Target, a multi-ubiquitin domain-containing protein from Eubacteriales: MNNLNNINNNPDLHKKGTIIIVNGRSIETFEKKLTFEQIVQLAFNEYTPSESTVYTVTYSKNEHDKGMLTEGDVITVRKELVFNVTKTSRS

Starting antibody Fv: VH: DVKLVESGGGLVKLGGSLKLSCAASGFKINFYAMSWVRQTPEKRLELVAVIESVDGDTYYPDTVKGRFTISRDNAQNTLYLQMSSLKSEDTALYYCARENLMIGPPFDYWGQGTTLTVSS VL: DVVMTQTPLSLPVSLGDQASISCRSSQSLLDSNGNTMLHWYLQKPGQSPKLLIYKASIRFSGVPDRFSGSGSGTDFTLKISRVEAEDLGVYFCSQTLGQLTTFGGGTKLEIK

Co-folded model of the target and the binder:
Amino acid sequence: MNNLNNINNNPDLHKKGTIIIVNGRSIETFEKKLTFEQIVQLAFNEYTPSESTVYTVTYSKNEHDKGMLTEGDVITVRKELVFNVTKTSRS
Amino acid sequence: DVKLVESGGGLVKLGGSLKLSCAASGFKINFYAMSWVRQTPEKRLELVAVIESVDGDTYYPDTVKGRFTISRDNAQNTLYLQMSSLKSEDTALYYCARENLMIGPPFDYWGQGTTLTVSS
Amino acid sequence: DVVMTQTPLSLPVSLGDQASISCRSSQSLLDSNGNTMLHWYLQKPGQSPKLLIYKASIRFSGVPDRFSGSGSGTDFTLKISRVEAEDLGVYFCSQTLGQLTTFGGGTKLEIK
Repeated sequence: MNNLNNINNNPDLHKKGTIIIVNGRSIETFEKKLTFEQIVQLAFNEYTPSESTVYTVTYSKNEHDKGMLTEGDVITVRKELVFNVTKTSRS
Repeated sequence: DVKLVESGGGLVKLGGSLKLSCAASGFKINFYAMSWVRQTPEKRLELVAVIESVDGDTYYPDTVKGRFTISRDNAQNTLYLQMSSLKSEDTALYYCARENLMIGPPFDYWGQGTTLTVSS
Repeated sequence: DVVMTQTPLSLPVSLGDQASISCRSSQSLLDSNGNTMLHWYLQKPGQSPKLLIYKASIRFSGVPDRFSGSGSGTDFTLKISRVEAEDLGVYFCSQTLGQLTTFGGGTKLEIK
């Protein structure tokens, strides 16, 4: 067993910043997980859904791993995660 | 405007119990890690409880573990601290504070605090 | 627990002076991503603490540029280039590398 893995100062046991992309902007987040609603908050600094306001969240982990989030969904934060968030307002 | 307002402080006898509240406005309380931080009569600051945003995991220092419980009501946008088995060293001004783990600034907003006095 | 030690306990100044406040941690505050998890707060008389500087050197929104933070590892400094009356109060450092935040004992900046 390698004793270097047993030192008391293991940085991976503490709060960790991870770089993600939200609407083309790099954001360092310290959350381990993000909800659909939190991602909308990151993108627009608000989350105010209504009959006249609809949010769409898509994500990409790589060229072959893409998807969509809906209200109540949670995603685990990891490096290179990209979000595209849209806000559609109807009068 | 982000606002935090603590309430529920008062005078309590040794071994007693008290529940503090912190009403939040201007943000959704479950989007952030939320904490209780106390300031002793000697003006020292001590974290006493934290609740994480998504999973709601809670953490306590040994000084209060087993005696204090942090909780939240997302529908009322309110943070709580249930305190029991109170000791004289628990006398302090209790703040609630927000930690923005989404973008990194710790304790970016604090309330004005509510005072707990523990007497014999 | 990470112990945070501040010096001096009290720092008397004249308005317009440069002020320097030290904070030392019992272990390195550098995380695996290169962040230095050391933060500074000011508590003005009769007020709650307010964030000044996070990650050792980043000024929080609305904080004047006369405040600067520096240091690495275990030794950190907050400097105020020209003290104004609104800067008086108690300065606290803190760390968030560990699961539980701990604070320094405070440094009172006051008029001579």

The site spans a loop carrying His14 and Lys15, the stretch from Glu28 to Lys33, and a helix bearing Glu37, Gln38 and Leu42. Antibody residues are prefixed H: (heavy) or L: (light) and numbered sequentially along each chain; target residues have no prefix. All structures and outcomes here are computed, and none is measured. Each trial mutates the best design so far, called the template.

## Trial 1: Smaller heavy-chain residues

What does H:F31N/H:L101V do? H:Phe31 rests on Glu37 and makes a backbone hydrogen bond to Gln38, while H:Leu101 lies against Lys15, Phe30 and Glu31.

The variant is a far poorer predicted binder, with no reliable placement on the target. Shrinking both hydrophobic side chains may remove too much packing.

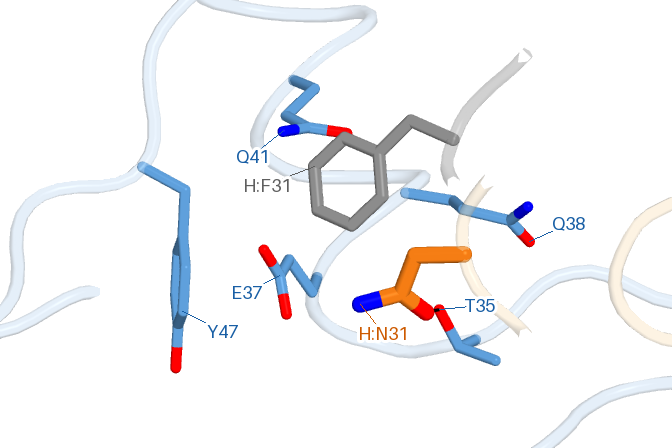
H:F31N near Glu37 and Gln38, with the old side chain gray, the new one orange and target residues blue. Here and below, any dashes link polar atoms that lie close in one sampled model; some don't hold up in repeat predictions, and the text doesn't count them.

## Trial 2: Leucine beside the helix

How about H:F31L/L:T96S? The phenylalanine sits on Glu37, and L:Thr96 only grazes Lys15.

This pair is predicted to bind better and becomes the template. H:Leu31 keeps the backbone bond and packs on both Glu37 and Gln38, while H:Lys28 gains a salt bridge to Glu37. L:Ser96 still only grazes Lys15. Leucine may fit the helix more easily than a rigid ring, though the two mutations share the credit.

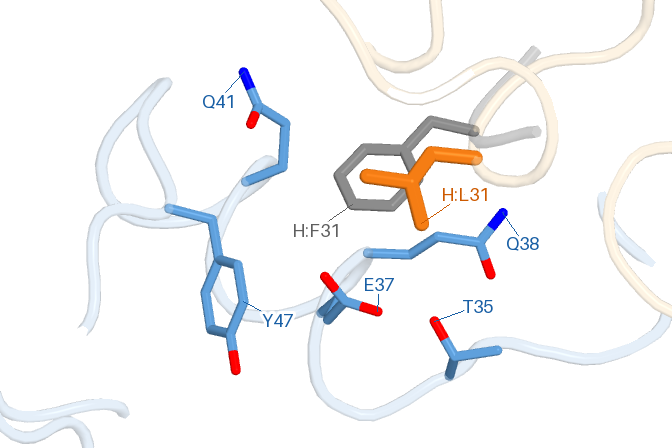
H:F31L beside Glu37 and Gln38.

## Trial 3: Branched side chains

What follows from H:V54T/H:M102V? H:Val54 packs on Lys33 and Thr35, and H:Met102 on Ile27 and Leu42.

The calculation strongly disfavors the pair. Both new residues make only glancing contact, and H:Asp55 stops packing on Lys33. Threonine's hydroxyl may be a poor substitute for a methyl group against the hydrocarbon stem of that lysine.

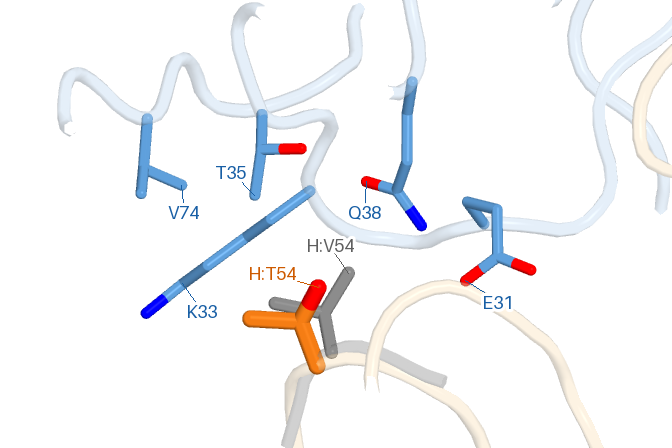
H:V54T near Lys33, Thr35 and Val74.

## Trial 4: Polar positions in both chains

Where does H:S53G/L:N33E lead? H:Ser53 hydrogen-bonds to Glu31 and Gln38. L:Asn33 bonds to Glu28 and the Gly17 backbone, and touches Ile19.

Predicted binding is much worse, and those bonds disappear. Glycine has no hydroxyl to offer, and glutamate probably suits acidic Glu28 poorly because it replaces a hydrogen-bond donor with a like charge.

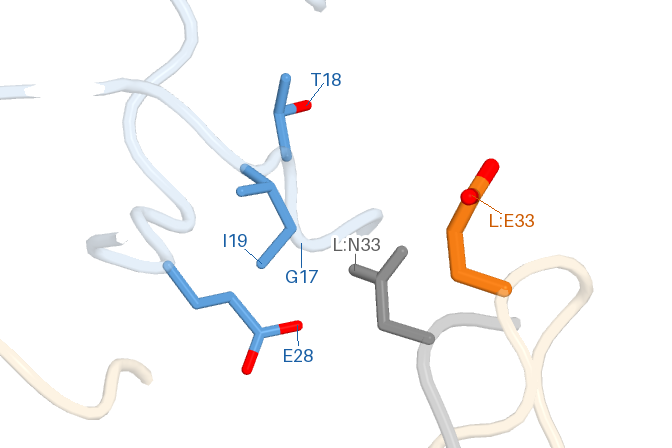
L:N33E near Gly17, Ile19 and Glu28.

## Trial 5: The margins

What about H:N30S/H:E52G/L:S96T? H:Asn30 has no lasting target contact, H:Glu52 brushes Lys32, and L:Ser96 brushes Lys15.

The result is a poorer predicted binder. The new residues add no contacts, while hydrogen bonds from H:Tyr59 to Lys32 and L:Gln27 to His14 are lost. Glycine might loosen its loop, but the cause is unclear.

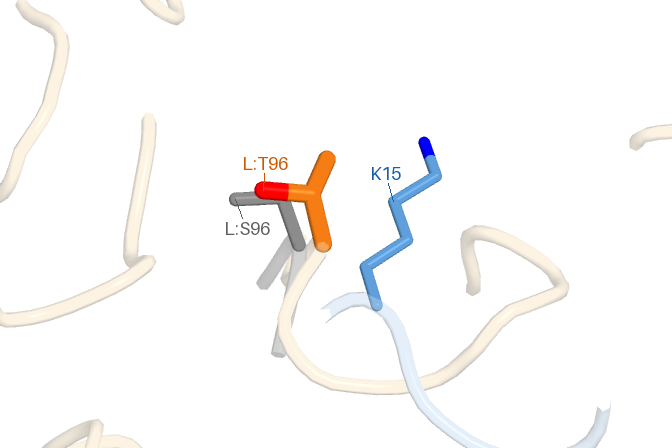
L:S96T beside Lys15.

## Trial 6: Around Lys32 and the helix

How does H:D57E/H:Y59K/H:L101T fare? H:Asp57 skims Lys32, H:Tyr59 hydrogen-bonds to it, and H:Leu101 in this template packs on Glu31, Gln38, Gln41 and Leu42.

The set is predicted to be severely damaging. The antibody shifts, none of the new residues holds a contact, and the H:Asp55 salt bridge to Lys33 breaks. As in trial 1, a shorter residue at H:101 may fail to fill the space, and lysine near Lys32 could add repulsion.

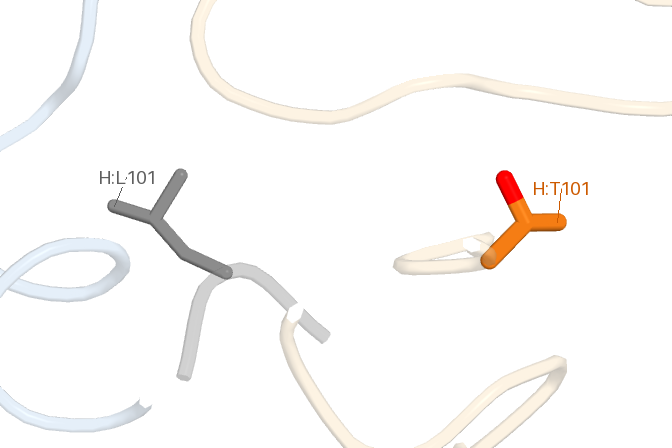
H:L101T with the earlier binder laid onto the new pose, where no target residue is close enough to draw.

## Trial 7: Alanine, arginine and tryptophan

What comes of H:S53A/H:M102R/H:P105W? The serine bonds to Glu31 and Gln38, the methionine touches Ile27 and Leu42, and H:Pro105 rests on Phe30.

This variant is predicted to bind far worse and finds no convincing pose. Losing the serine hydroxyl again is one possible cause, and crowding by the larger residues is another.

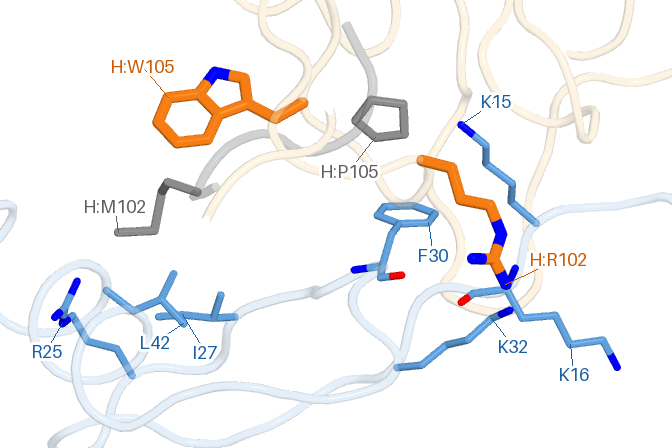
H:M102R/H:P105W laid onto the earlier pose, near Ile27, Phe30 and Leu42.

## Trial 8: Aromatic rings

What is the effect of H:L31F/L:M37F? H:Leu31 packs on Glu37 and Gln38, and L:Met37 on Phe30.

The calculation disfavors this combination. L:Phe37 touches Glu28 as well as Phe30, but H:Phe31 gives up packing on Gln38. The salt bridges from H:Lys28 to Glu37 and L:Lys55 to Glu28 also go. Together with trial 2, this hints that leucine is the better fit at H:31.

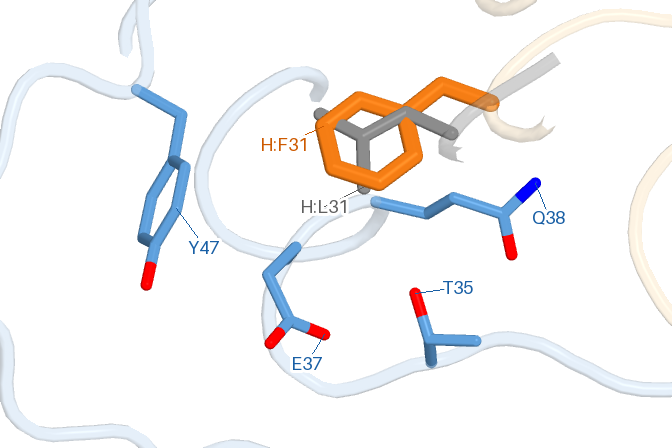
H:L31F beside Glu37 and Gln38.

## Trial 9: Moving an acidic group

What happens with H:D55W/L:G98E? H:Asp55 packs on Lys33 and forms a salt bridge with it, while L:Gly98 lightly touches Leu13 and Lys15.

A much poorer predicted binder results. Tryptophan still lies on Lys33 and L:Glu98 meets His14, but the salt bridge is gone and H:Val54 slips off Lys33. The new packing probably cannot replace the charge pair.

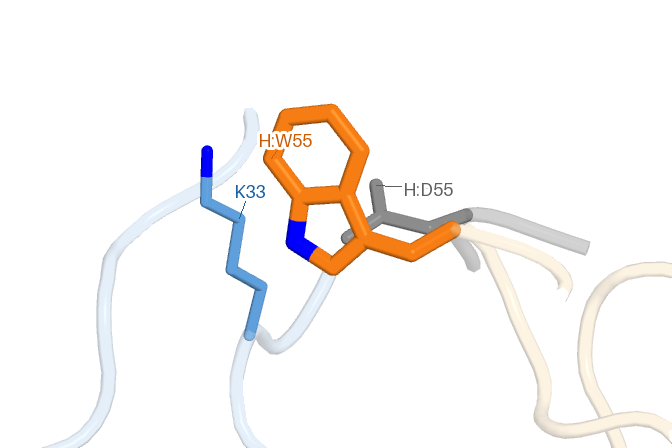
H:D55W beside Lys33.

## Trial 10: The partners of Glu28

How does the design respond to L:N33R/L:K55Y? L:Asn33 bonds to Gly17 and Glu28, and L:Lys55 forms a salt bridge with Glu28.

The pair is heavily disfavored by the calculation, leaving no trustworthy pose. Arginine complements Glu28 in charge but may be too long for asparagine's spot, and tyrosine cannot make lysine's salt bridge.

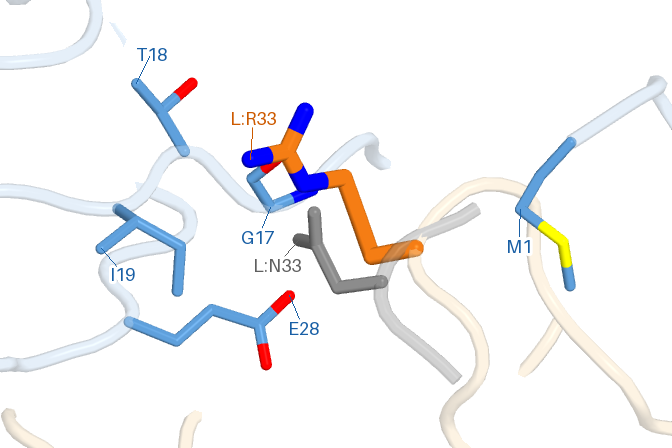
L:N33R near Gly17, Ile19 and Glu28.

## Trial 11: A leucine in each chain

What does H:V54L/L:N33L bring? The valine sits on Lys33 and Thr35, and the asparagine bonds to Gly17 and Glu28.

Binding is predicted to be far worse, with no dependable pose. Leucine cannot make asparagine's side-chain hydrogen bonds, and it may be the wrong shape for the valine's niche.

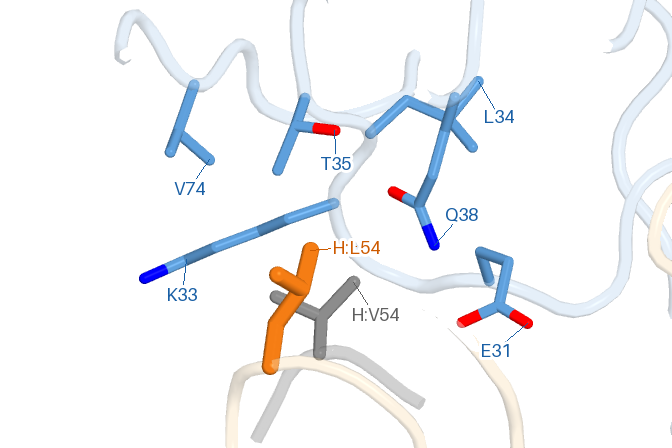
H:V54L near Lys33, Thr35 and Val74.

## Trial 12: Valine and tyrosine

How do H:M102V/L:Q27Y work together? H:Met102 packs on Ile27 and Leu42, and L:Gln27 hydrogen-bonds to His14 and the Asn8 backbone.

They are predicted to be tolerated, with little net change, so the template stays. Valine only skims Glu28 and Leu42, while tyrosine keeps the Asn8 bond and packs on Asn8 and His14. This points to H:V54T as the likelier problem in trial 3, unless the tyrosine is offsetting a loss here.

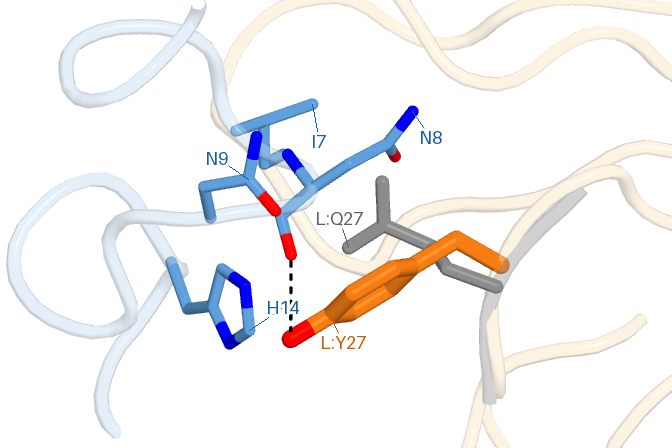
L:Q27Y beside Asn8 and His14.

## Trial 13: Around Phe30

What about H:P105I/H:F107Y/L:M37F? H:Pro105 and L:Met37 both pack on Phe30, while H:Phe107 has no stable target contact.

The trio is predicted to be advantageous and becomes the template. The pose shifts, and L:Phe37 lies against Lys15 and Phe30. H:Leu101 trades Gln38 and Gln41 for Lys15 and a backbone bond to Thr29, H:Val54 reaches Val74, and H:Tyr59 releases Lys32.

Neither new heavy-chain residue holds a target contact, so they may act through loop shape. L:M37F was also in the disfavored trial 8, so its value may depend on the accompanying mutations.

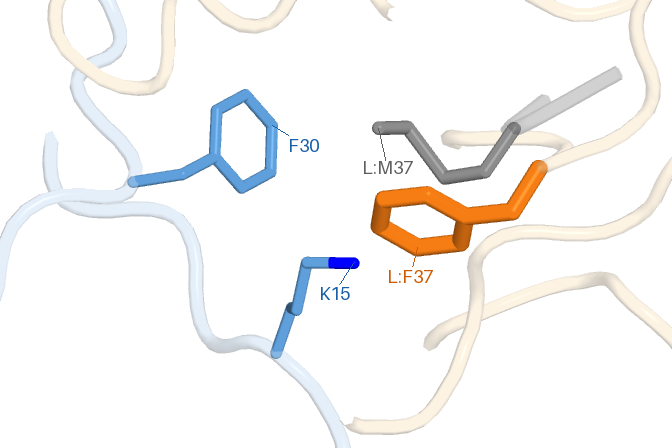
L:M37F beside Lys15 and Phe30.

## Trial 14: The third heavy-chain loop

What does H:M102R/H:I103V change? H:Met102 now packs on Gln38, Gln41 and Leu42, with a backbone bond to Thr29. H:Ile103 grazes Ile27, Glu28, Phe30 and Leu42.

The variant is predicted to bind worse. Yet arginine keeps the Thr29 bond, hydrogen-bonds to Gln41 and adds packing on Glu31 and Leu34, while valine remains peripheral. The contacts do not explain the drop, though burying a charge near leucines could be costly.

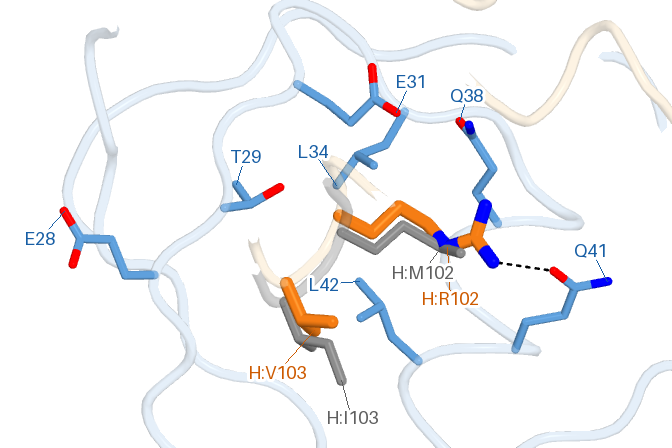
H:M102R/H:I103V near Thr29, Gln38, Gln41 and Leu42.

## Trial 15: Conservative swaps

Where does H:E52D/H:I103V/L:S96N leave things? H:Glu52 brushes Lys32, H:Ile103 has only light contacts, and L:Ser96 makes a backbone hydrogen bond to Lys15.

Predicted binding is about the same, and the template is kept. Aspartate has no lasting contact, valine grazes the same residues as isoleucine, and asparagine retains the backbone bond, although H:Glu99 loses its salt bridge to Lys15. With H:I103V tolerated here, arginine looks the likelier liability in trial 14.

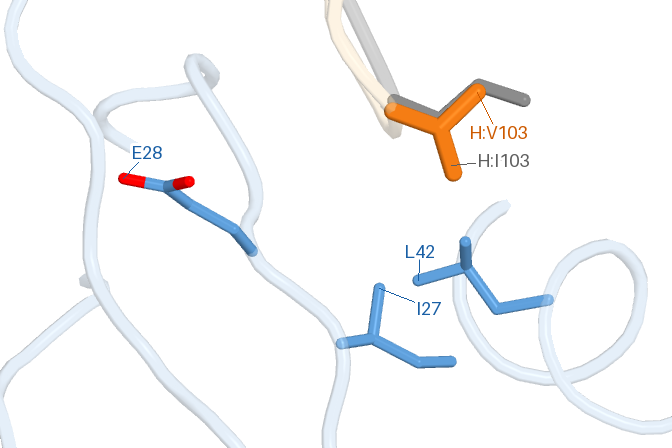
H:I103V near Ile27, Glu28 and Leu42.

## What this target wants

The best design comes from trial 13 and carries H:F31L/H:P105I/H:F107Y/L:M37F/L:T96S. It is a far better predicted binder than the start, with a confidently modelled interface.

Its sequence: VH: DVKLVESGGGLVKLGGSLKLSCAASGFKINLYAMSWVRQTPEKRLELVAVIESVDGDTYYPDTVKGRFTISRDNAQNTLYLQMSSLKSEDTALYYCARENLMIGIPYDYWGQGTTLTVSS VL: DVVMTQTPLSLPVSLGDQASISCRSSQSLLDSNGNTFLHWYLQKPGQSPKLLIYKASIRFSGVPDRFSGSGSGTDFTLKISRVEAEDLGVYFCSQSLGQLTTFGGGTKLEIK

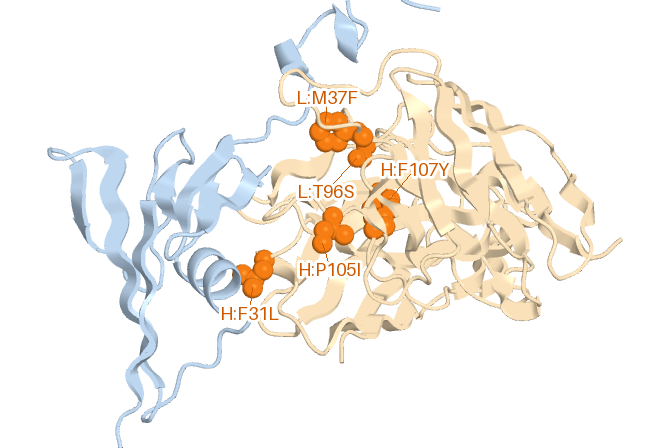
The final complex, with the target pale blue, the binder pale orange and side chains that differ from the start as orange spheres.

Because mutations came in groups, the preferences at single positions are inferences. The predictions favor medium-sized hydrophobic side chains: H:Leu31 on Glu37 and Gln38, H:Val54 on Lys33, Thr35 and Val74, and H:Leu101 on Lys15, Phe30 and Glu31. Near Leu42, H:102 seems to prefer an uncharged residue. An aromatic at L:37 suits Lys15 and Phe30, at least alongside H:Ile105 and H:Tyr107.

They also favor small hydrogen-bond donors, with H:Ser53 facing Glu31 and Gln38 and L:Asn33 facing Gly17 and Glu28, plus opposite charges pairing H:Asp55 with Lys33 and H:Lys28 with Glu37. The calculation argues against variants that remove those donors or the H:55 acid, shorten H:Leu101, swap H:Val54 for threonine or leucine, or put arginine at H:102.